Q: A tryptophan sits among charged and oily helix residues on the DUF6922 domain-containing protein from Puia dinghuensis. What does that site want from a nanobody?

The target: MKNTLSPKNEAKSENPNLPPRLFWEFIYEKMKWQTGYETVIERVLDRGNDHEIEELIRFYGWDKVLMVLKDRPIYLMDHCIERACKLFGINKEDTVCYKRKVERGHGWL

The starting nanobody: EVQLVESGGGVVQPGGSLRLSCVASRITYISFTMAWYRQTPGNQRDWLATILLSGIYGYADSVKGRFTVSRDNAKNTVYLQMNSLRPEDTALYYCRDNRRDYWGQGTLVTVSS

Predicted structure:
Amino acid sequence: MKNTLSPKNEAKSENPNLPPRLFWEFIYEKMKWQTGYETVIERVLDRGNDHEIEELIRFYGWDKVLMVLKDRPIYLMDHCIERACKLFGINKEDTVCYKRKVERGHGWL
Amino acid sequence: EVQLVESGGGVVQPGGSLRLSCVASRITYISFTMAWYRQTPGNQRDWLATILLSGIYGYADSVKGRFTVSRDNAKNTVYLQMNSLRPEDTALYYCRDNRRDYWGQGTLVTVSS
Repeated sequence: MKNTLSPKNEAKSENPNLPPRLFWEFIYEKMKWQTGYETVIERVLDRGNDHEIEELIRFYGWDKVLMVLKDRPIYLMDHCIERACKLFGINKEDTVCYKRKVERGHGWL
Repeated sequence: EVQLVESGGGVVQPGGSLRLSCVASRITYISFTMAWYRQTPGNQRDWLATILLSGIYGYADSVKGRFTVSRDNAKNTVYLQMNSLRPEDTALYYCRDNRRDYWGQGTLVTVSS
């Protein structure tokens, strides 16, 4: 069992309080917050402010956001990787998104 | 400039409890993200827990169920309640403002068996 978890969570009766500006290419009112969590988490970790990141963690929970950061092939800007890893207490070298940048010959600072 | 000051360390027997405190030097200072770390000689600092402004928190697996982080924003203070302490919990304990990258000077916890 590798990285293909499909979370069948208890239904969330609410939408997260996240602004439509983060999701400009989607029809906001039709967003699938439960099944599309990986995209939402990637977007907020990469483009969200501190309050939006807190709302992200409130809605999905600490462990799900951490799992996506660590184990999913998302893309984040370098400073966003560092910010998120500090928050969750992990090393950026242990994240899939950082390893992908190194493998692309991006280098590191 | 903000200074973080840890307190509450000491010597305790295995199975005992301690409560650490971390106080920011300015009453108007409110850190969005505070964390606890510990360090043994010759090793890197290990993350233990993070707490956000609203009280959302997370823990390292090594301390889940034994340690509880909390905060009192009115007192500008973060706490680490440590229960069921073990000899391997012996370390220098630090608090950190993760956003501003400020560290306290640390408070020593010794669990003697």

A: That tryptophan is target W62, which meets the nanobody's framework and CDR2. All structures and outcomes here are model predictions, untested by experiment. Numbering runs sequentially along each chain, without an antibody scheme. Swaps are in the binder, and each step is compared with the parent, the best design so far.

Q: The first step is L53Y+I56W in CDR2. L53 grazes target E54, and I56 rests on target E54 and R58. Is the variant a stronger binder or a weaker one?

A: A much weaker one, by prediction. The new rings touch the same residues, and binder T50 adds contact with target L87, so the contacts don't explain the loss.

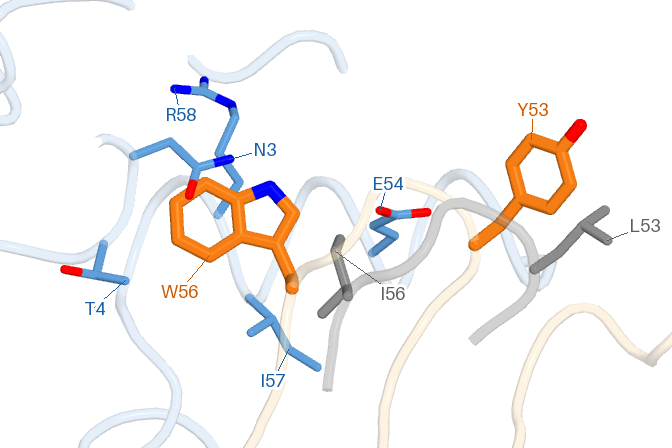
L53Y+I56W near target E54, I57 and R58, with old side chains gray, new ones orange and target residues blue. Each close-up shows one of several predicted models, with close polar atoms joined by dashes; the description keeps to bonds found in a majority of the models.

Q: L53P+N98L changes that same leucine and CDR3's N98, which hydrogen-bonds to the backbone of target K86. Does it strengthen binding?

A: Yes, predicted binding strengthens, making this the parent. L98 lies against target K86 and hydrogen-bonds to it through its own backbone, while P53 still grazes target E54. Leucine may suit the lysine's hydrocarbon stem and proline may stiffen CDR2, but their shares can't be separated.

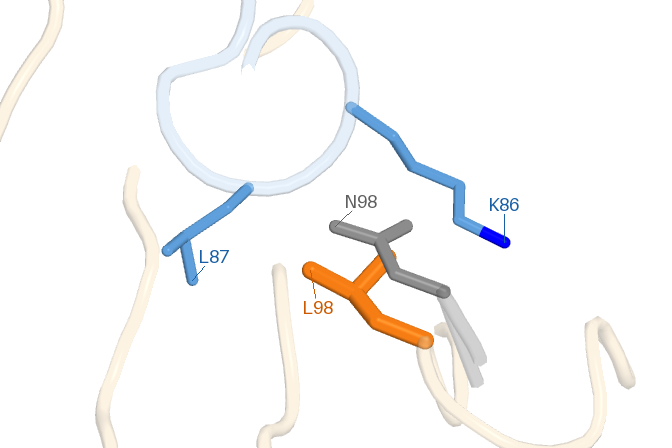
N98L beside target K86 and L87.

Q: CDR3's R99 now only brushes target D50. What is the expected outcome of R99N?

A: Likely improved, and the swap carries forward. N99 hydrogen-bonds to target D50, and binder L52 regains a contact with target L87 lost in the previous step. A steadier polar contact probably helps.

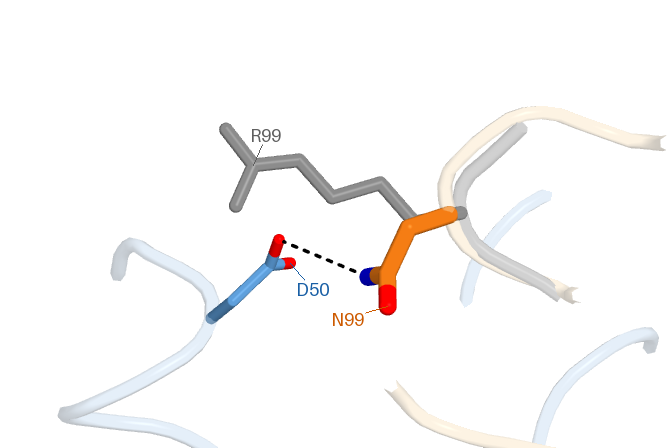
R99N beside target D50.

Q: T33 in CDR1 lightly touches target L87. Is T33S expected to enhance or reduce affinity?

A: Expected to do neither, so the parent stays. Serine keeps the faint contact, and binder L98 also reaches target L87. The missing methyl group seems dispensable.

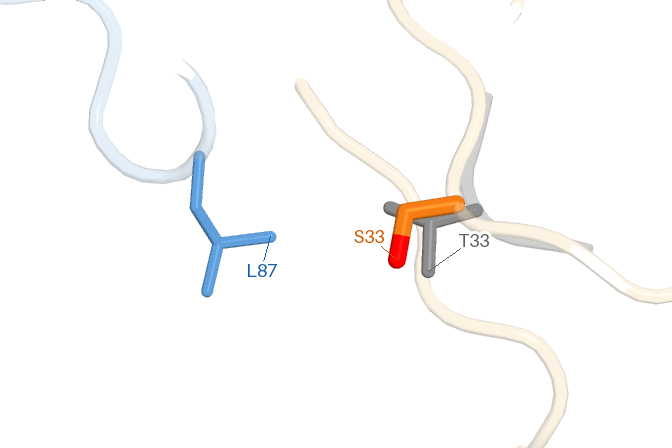
T33S beside target L87.

Q: In F32N+N99K, CDR1's F32 has no lasting contact in this parent, while N99 bonds to target D50. Tighter or looser?

A: Neither, really, in the model, and the parent stays. N32 remains unengaged, and K99 forms a salt bridge with target D50, apparently a fair exchange for the hydrogen bond.

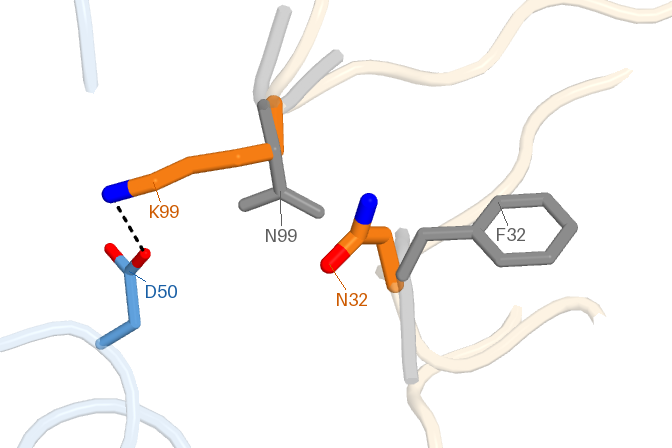
F32N+N99K with target D50.

Q: In CDR2, L52 nestles against target E54 and L87, and G58 skims target W62. True or false: L52R+G58Q changes binding very little.

A: False; predicted binding deteriorates sharply, and no reliable bound arrangement emerges. A charge beside an oily residue could be responsible, as could a side chain where glycine had none.

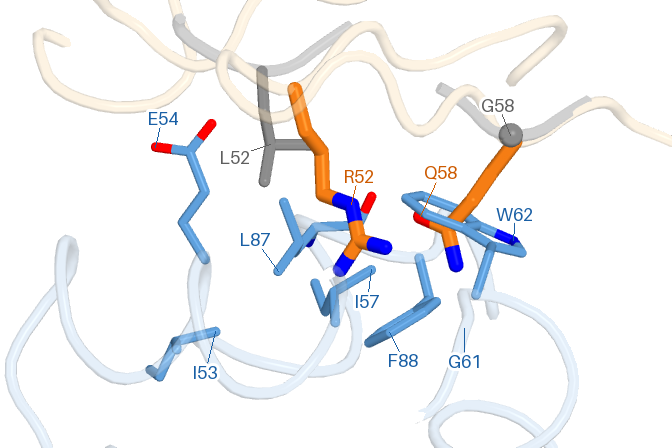
L52R+G58Q overlaid on the parent's pose, near target E54, W62 and L87.

Q: T50V+L52H changes that leucine along with CDR2's T50, which lies against target W62 and hydrogen-bonds to the backbone of target L87. Stronger binder or weaker?

A: A far weaker one is predicted, with no trustworthy placement. Valine lacks the hydroxyl for that bond, and histidine is more polar than leucine; either could be costly.

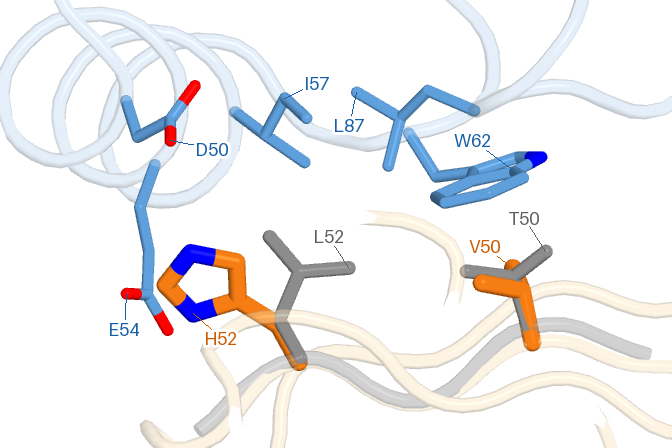
T50V+L52H overlaid on the parent's pose, near target W62 and L87.

Q: P53 grazes target E54, and L98 both rests on and bonds to target K86. Does P53S+L98D strengthen binding?

A: No, computed binding gets weaker. S53 gains a backbone hydrogen bond to target E54, and binder F32 picks up contacts. D98 touches target K86 but loses the backbone bond and forms no salt bridge, suggesting that opposite charge alone is a poor substitute for leucine.

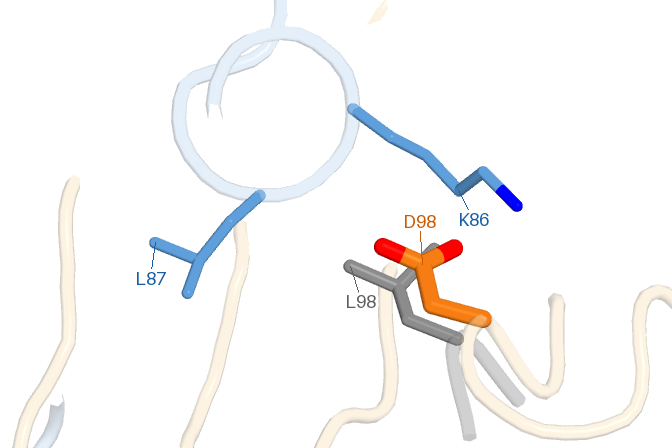
L98D beside target K86 and L87.

Q: I56 leans on target R58, and L98 on target K86. What is expected of I56E+L98N?

A: Likely impaired. E56 settles against target I57 instead of pairing with the arginine, and N98 hardly reaches target K86 or L87. Binder S54 loses its hydrogen bonds to target E54, and new contacts from binder T33 and L52 apparently fail to compensate.

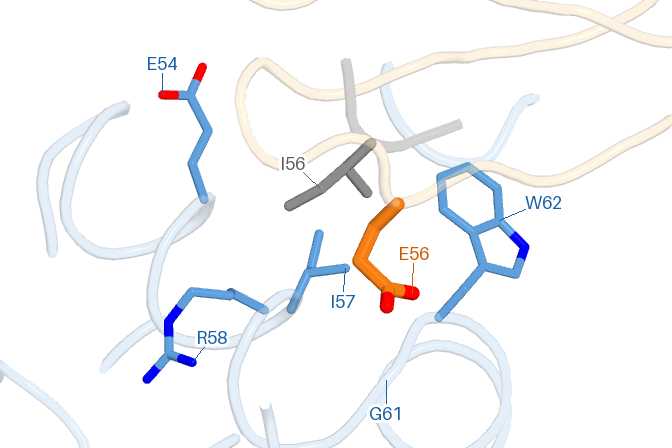
I56E near target E54, I57 and R58.

Q: F32R+L98N replaces the unengaged F32 and, again, the leucine on target K86. Enhancing or reducing?

A: Expected to be reducing. R32 finds no lasting partner, and N98 touches target K86 without the backbone bond, although binder D101 gains a salt bridge to that lysine. Losing leucine is the common thread in the last three steps, though never the only change.

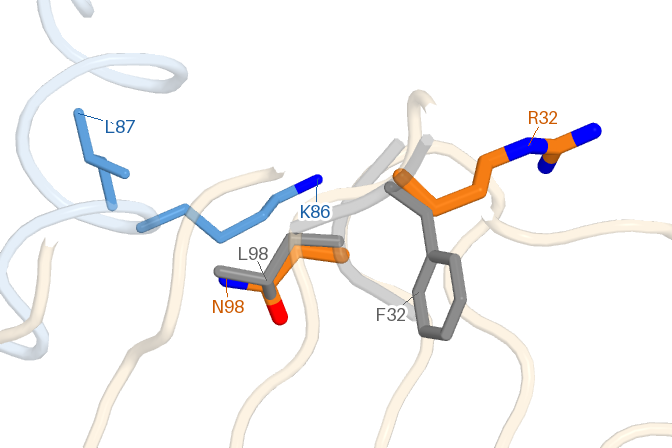
F32R+L98N with target K86 and L87.

Q: L52 sits against target E54 and L87. CDR3's R96 presses on target K86, positive charge beside positive charge. Tighter or looser after L52M+R96Q?

A: Looser, the model predicts. M52 keeps leucine's contacts and adds target I57. Q96 scarcely touches target K86, which pairs with binder D101. Arginine's packing may be worth more than its repulsion costs.

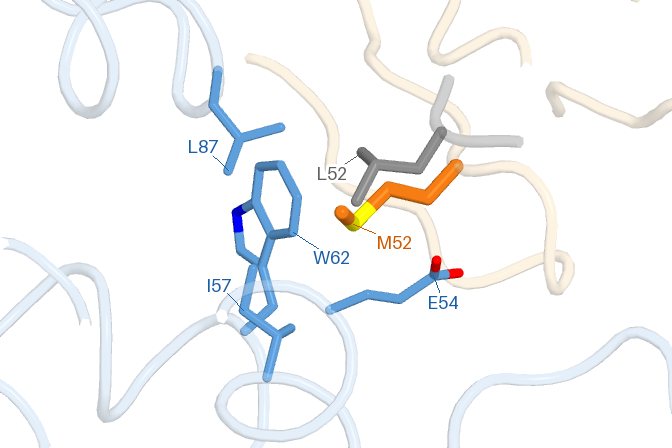
L52M among target E54, I57, W62 and L87.

Q: CDR1's I30 has no stable target contact, and CDR2's Y57 only skims target W62. True or false: I30A+Y57S changes binding very little.

A: False; predicted binding improves, and this becomes the parent. A30 stays unengaged and S57 still skims target W62, so the contacts leave the gain unexplained.

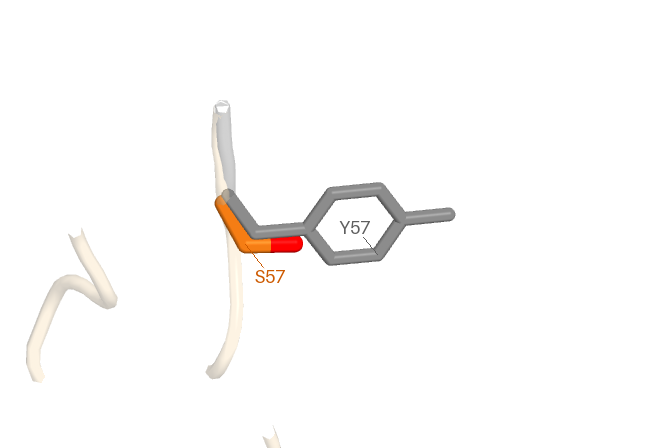
Y57S, with no target residue close enough to draw.

Q: I56N+R96Q replaces the side chains resting on target R58 and K86, respectively. Stronger binder or weaker?

A: Much weaker, by prediction. N56 only brushes target I57 and R58, and Q96 only brushes target K86. The binder's D101 salt bridge reappears, but probably can't offset thinner packing in both places.

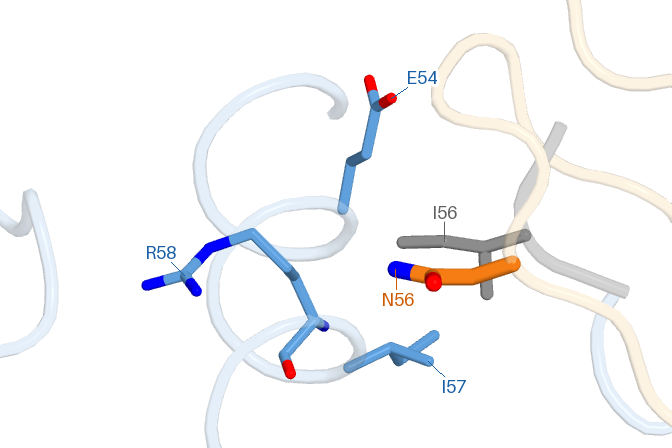
I56N near target E54, I57 and R58.

Q: L52 contacts target E54 and L87, while CDR2's S54 hydrogen-bonds to target E54 through both backbone and side chain. Does L52M+S54R strengthen binding?

A: No, modelled binding stays about the same, and the parent stays. M52 keeps its predecessor's contacts and adds target I53. R54 retains the backbone bond and forms a salt bridge with target E55, but nears the positive target R58, so the effects may cancel. Methionine looks tolerable here, which casts suspicion on R96Q in the earlier pairing.

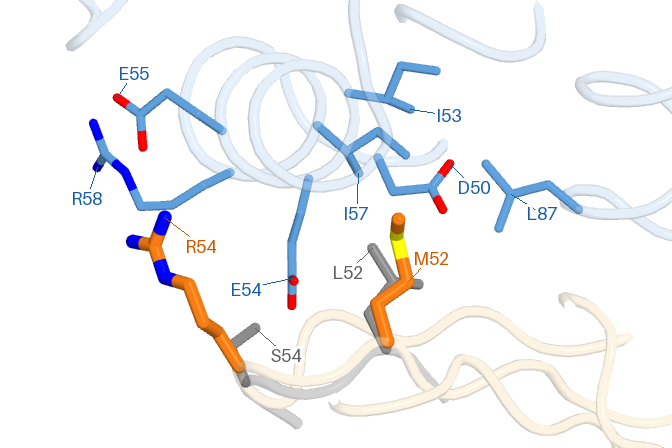
L52M+S54R near target E54, E55, R58 and L87.

Q: L52Y+G58I changes the leucine against target E54 and L87 and the glycine by target W62. What is the expected outcome?

A: Likely impaired, and severely; the model cannot place the binder with confidence. Both swaps add bulk, so crowding is plausible.

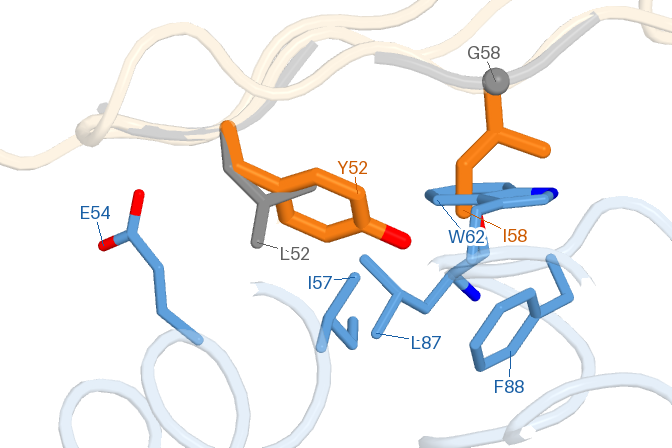
L52Y+G58I overlaid on the parent's pose, near target E54, W62 and L87.

Q: L52F+G58L replaces the same two residues. Enhancing or reducing?

A: Expected to be strongly reducing. F52 adds target I53 and I57 to leucine's contacts, and L58 meets target I57, W62 and F88. However, binder W47 and T50 lose their hold on target W62, and binder L98 loses its backbone bond. The added bulk seems to displace better contacts.

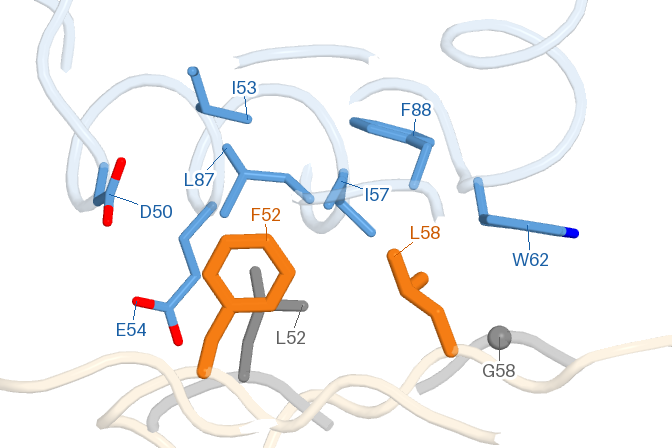
L52F+G58L among target I57, W62, L87 and F88.

Q: S54Y replaces the serine that hydrogen-bonds to target E54. Tighter or looser?

A: Neither is predicted, so the parent stays. Y54 keeps the backbone bond and lies against target H51 and E54. As with arginine, new contacts may make up for the lost side-chain bond.

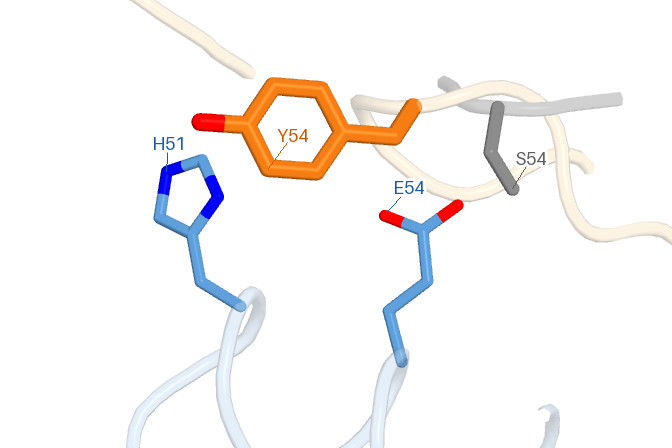
S54Y beside target H51 and E54.

Q: T50 rests on target W62 and bonds to the backbone of target L87, while S57 skims target W62. True or false: T50Y+S57T changes binding very little.

A: False; computed binding deteriorates badly, with no dependable bound structure. Position 57 has already accommodated both tyrosine and serine, so the likelier cause is a large ring in the place of T50.

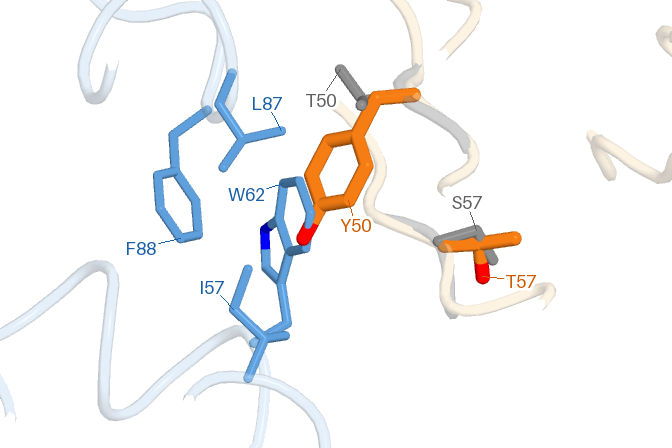
T50Y+S57T overlaid on the parent's pose, near target W62, L87 and F88.

Q: Which design is best overall?

A: The one carrying I30A+L53P+Y57S+N98L+R99N. It is predicted to bind far better than the start, with a confidently modelled interface.

Its sequence: EVQLVESGGGVVQPGGSLRLSCVASRITYASFTMAWYRQTPGNQRDWLATILPSGISGYADSVKGRFTVSRDNAKNTVYLQMNSLRPEDTALYYCRDLNRDYWGQGTLVTVSS

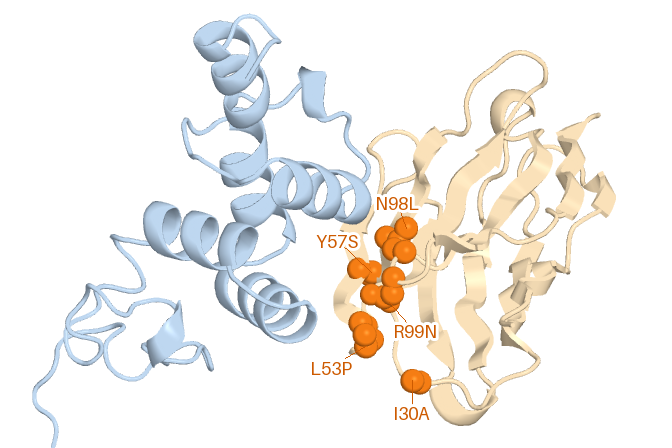
The final complex, target pale blue and binder pale orange, with side chains that differ from the start as orange spheres.

Q: So what does this target want from a binder?

A: The predictions favor a close fit over its nonpolar patch. Binder W47, from the framework, covers target W62, F88 and G89. Binder T50 supplies a small side chain that touches target W62 and hydrogen-bonds to the backbone of target L87. Binder position 52 suits leucine, or perhaps methionine, against target E54 and L87.

Around that patch, they favor binder I56 against target R58, and binder L98 and R96 against target K86, despite the arginine's charge. Binder position 99 suits a polar partner for target D50, either asparagine or apparently lysine. Binder position 54 accepts serine, arginine or tyrosine, each keeping a backbone bond to target E54. The best design also has P53, A30 and S57, whose individual contributions are unresolved.

The predictions argue against replacing binder T50, enlarging G58 while putting a ring or charge at 52, adding bulky rings at 53 and 56 together, and using short polar residues at binder positions 56, 96 or 98. These warnings all come from paired swaps, so they apply more firmly to the combinations than to any single residue.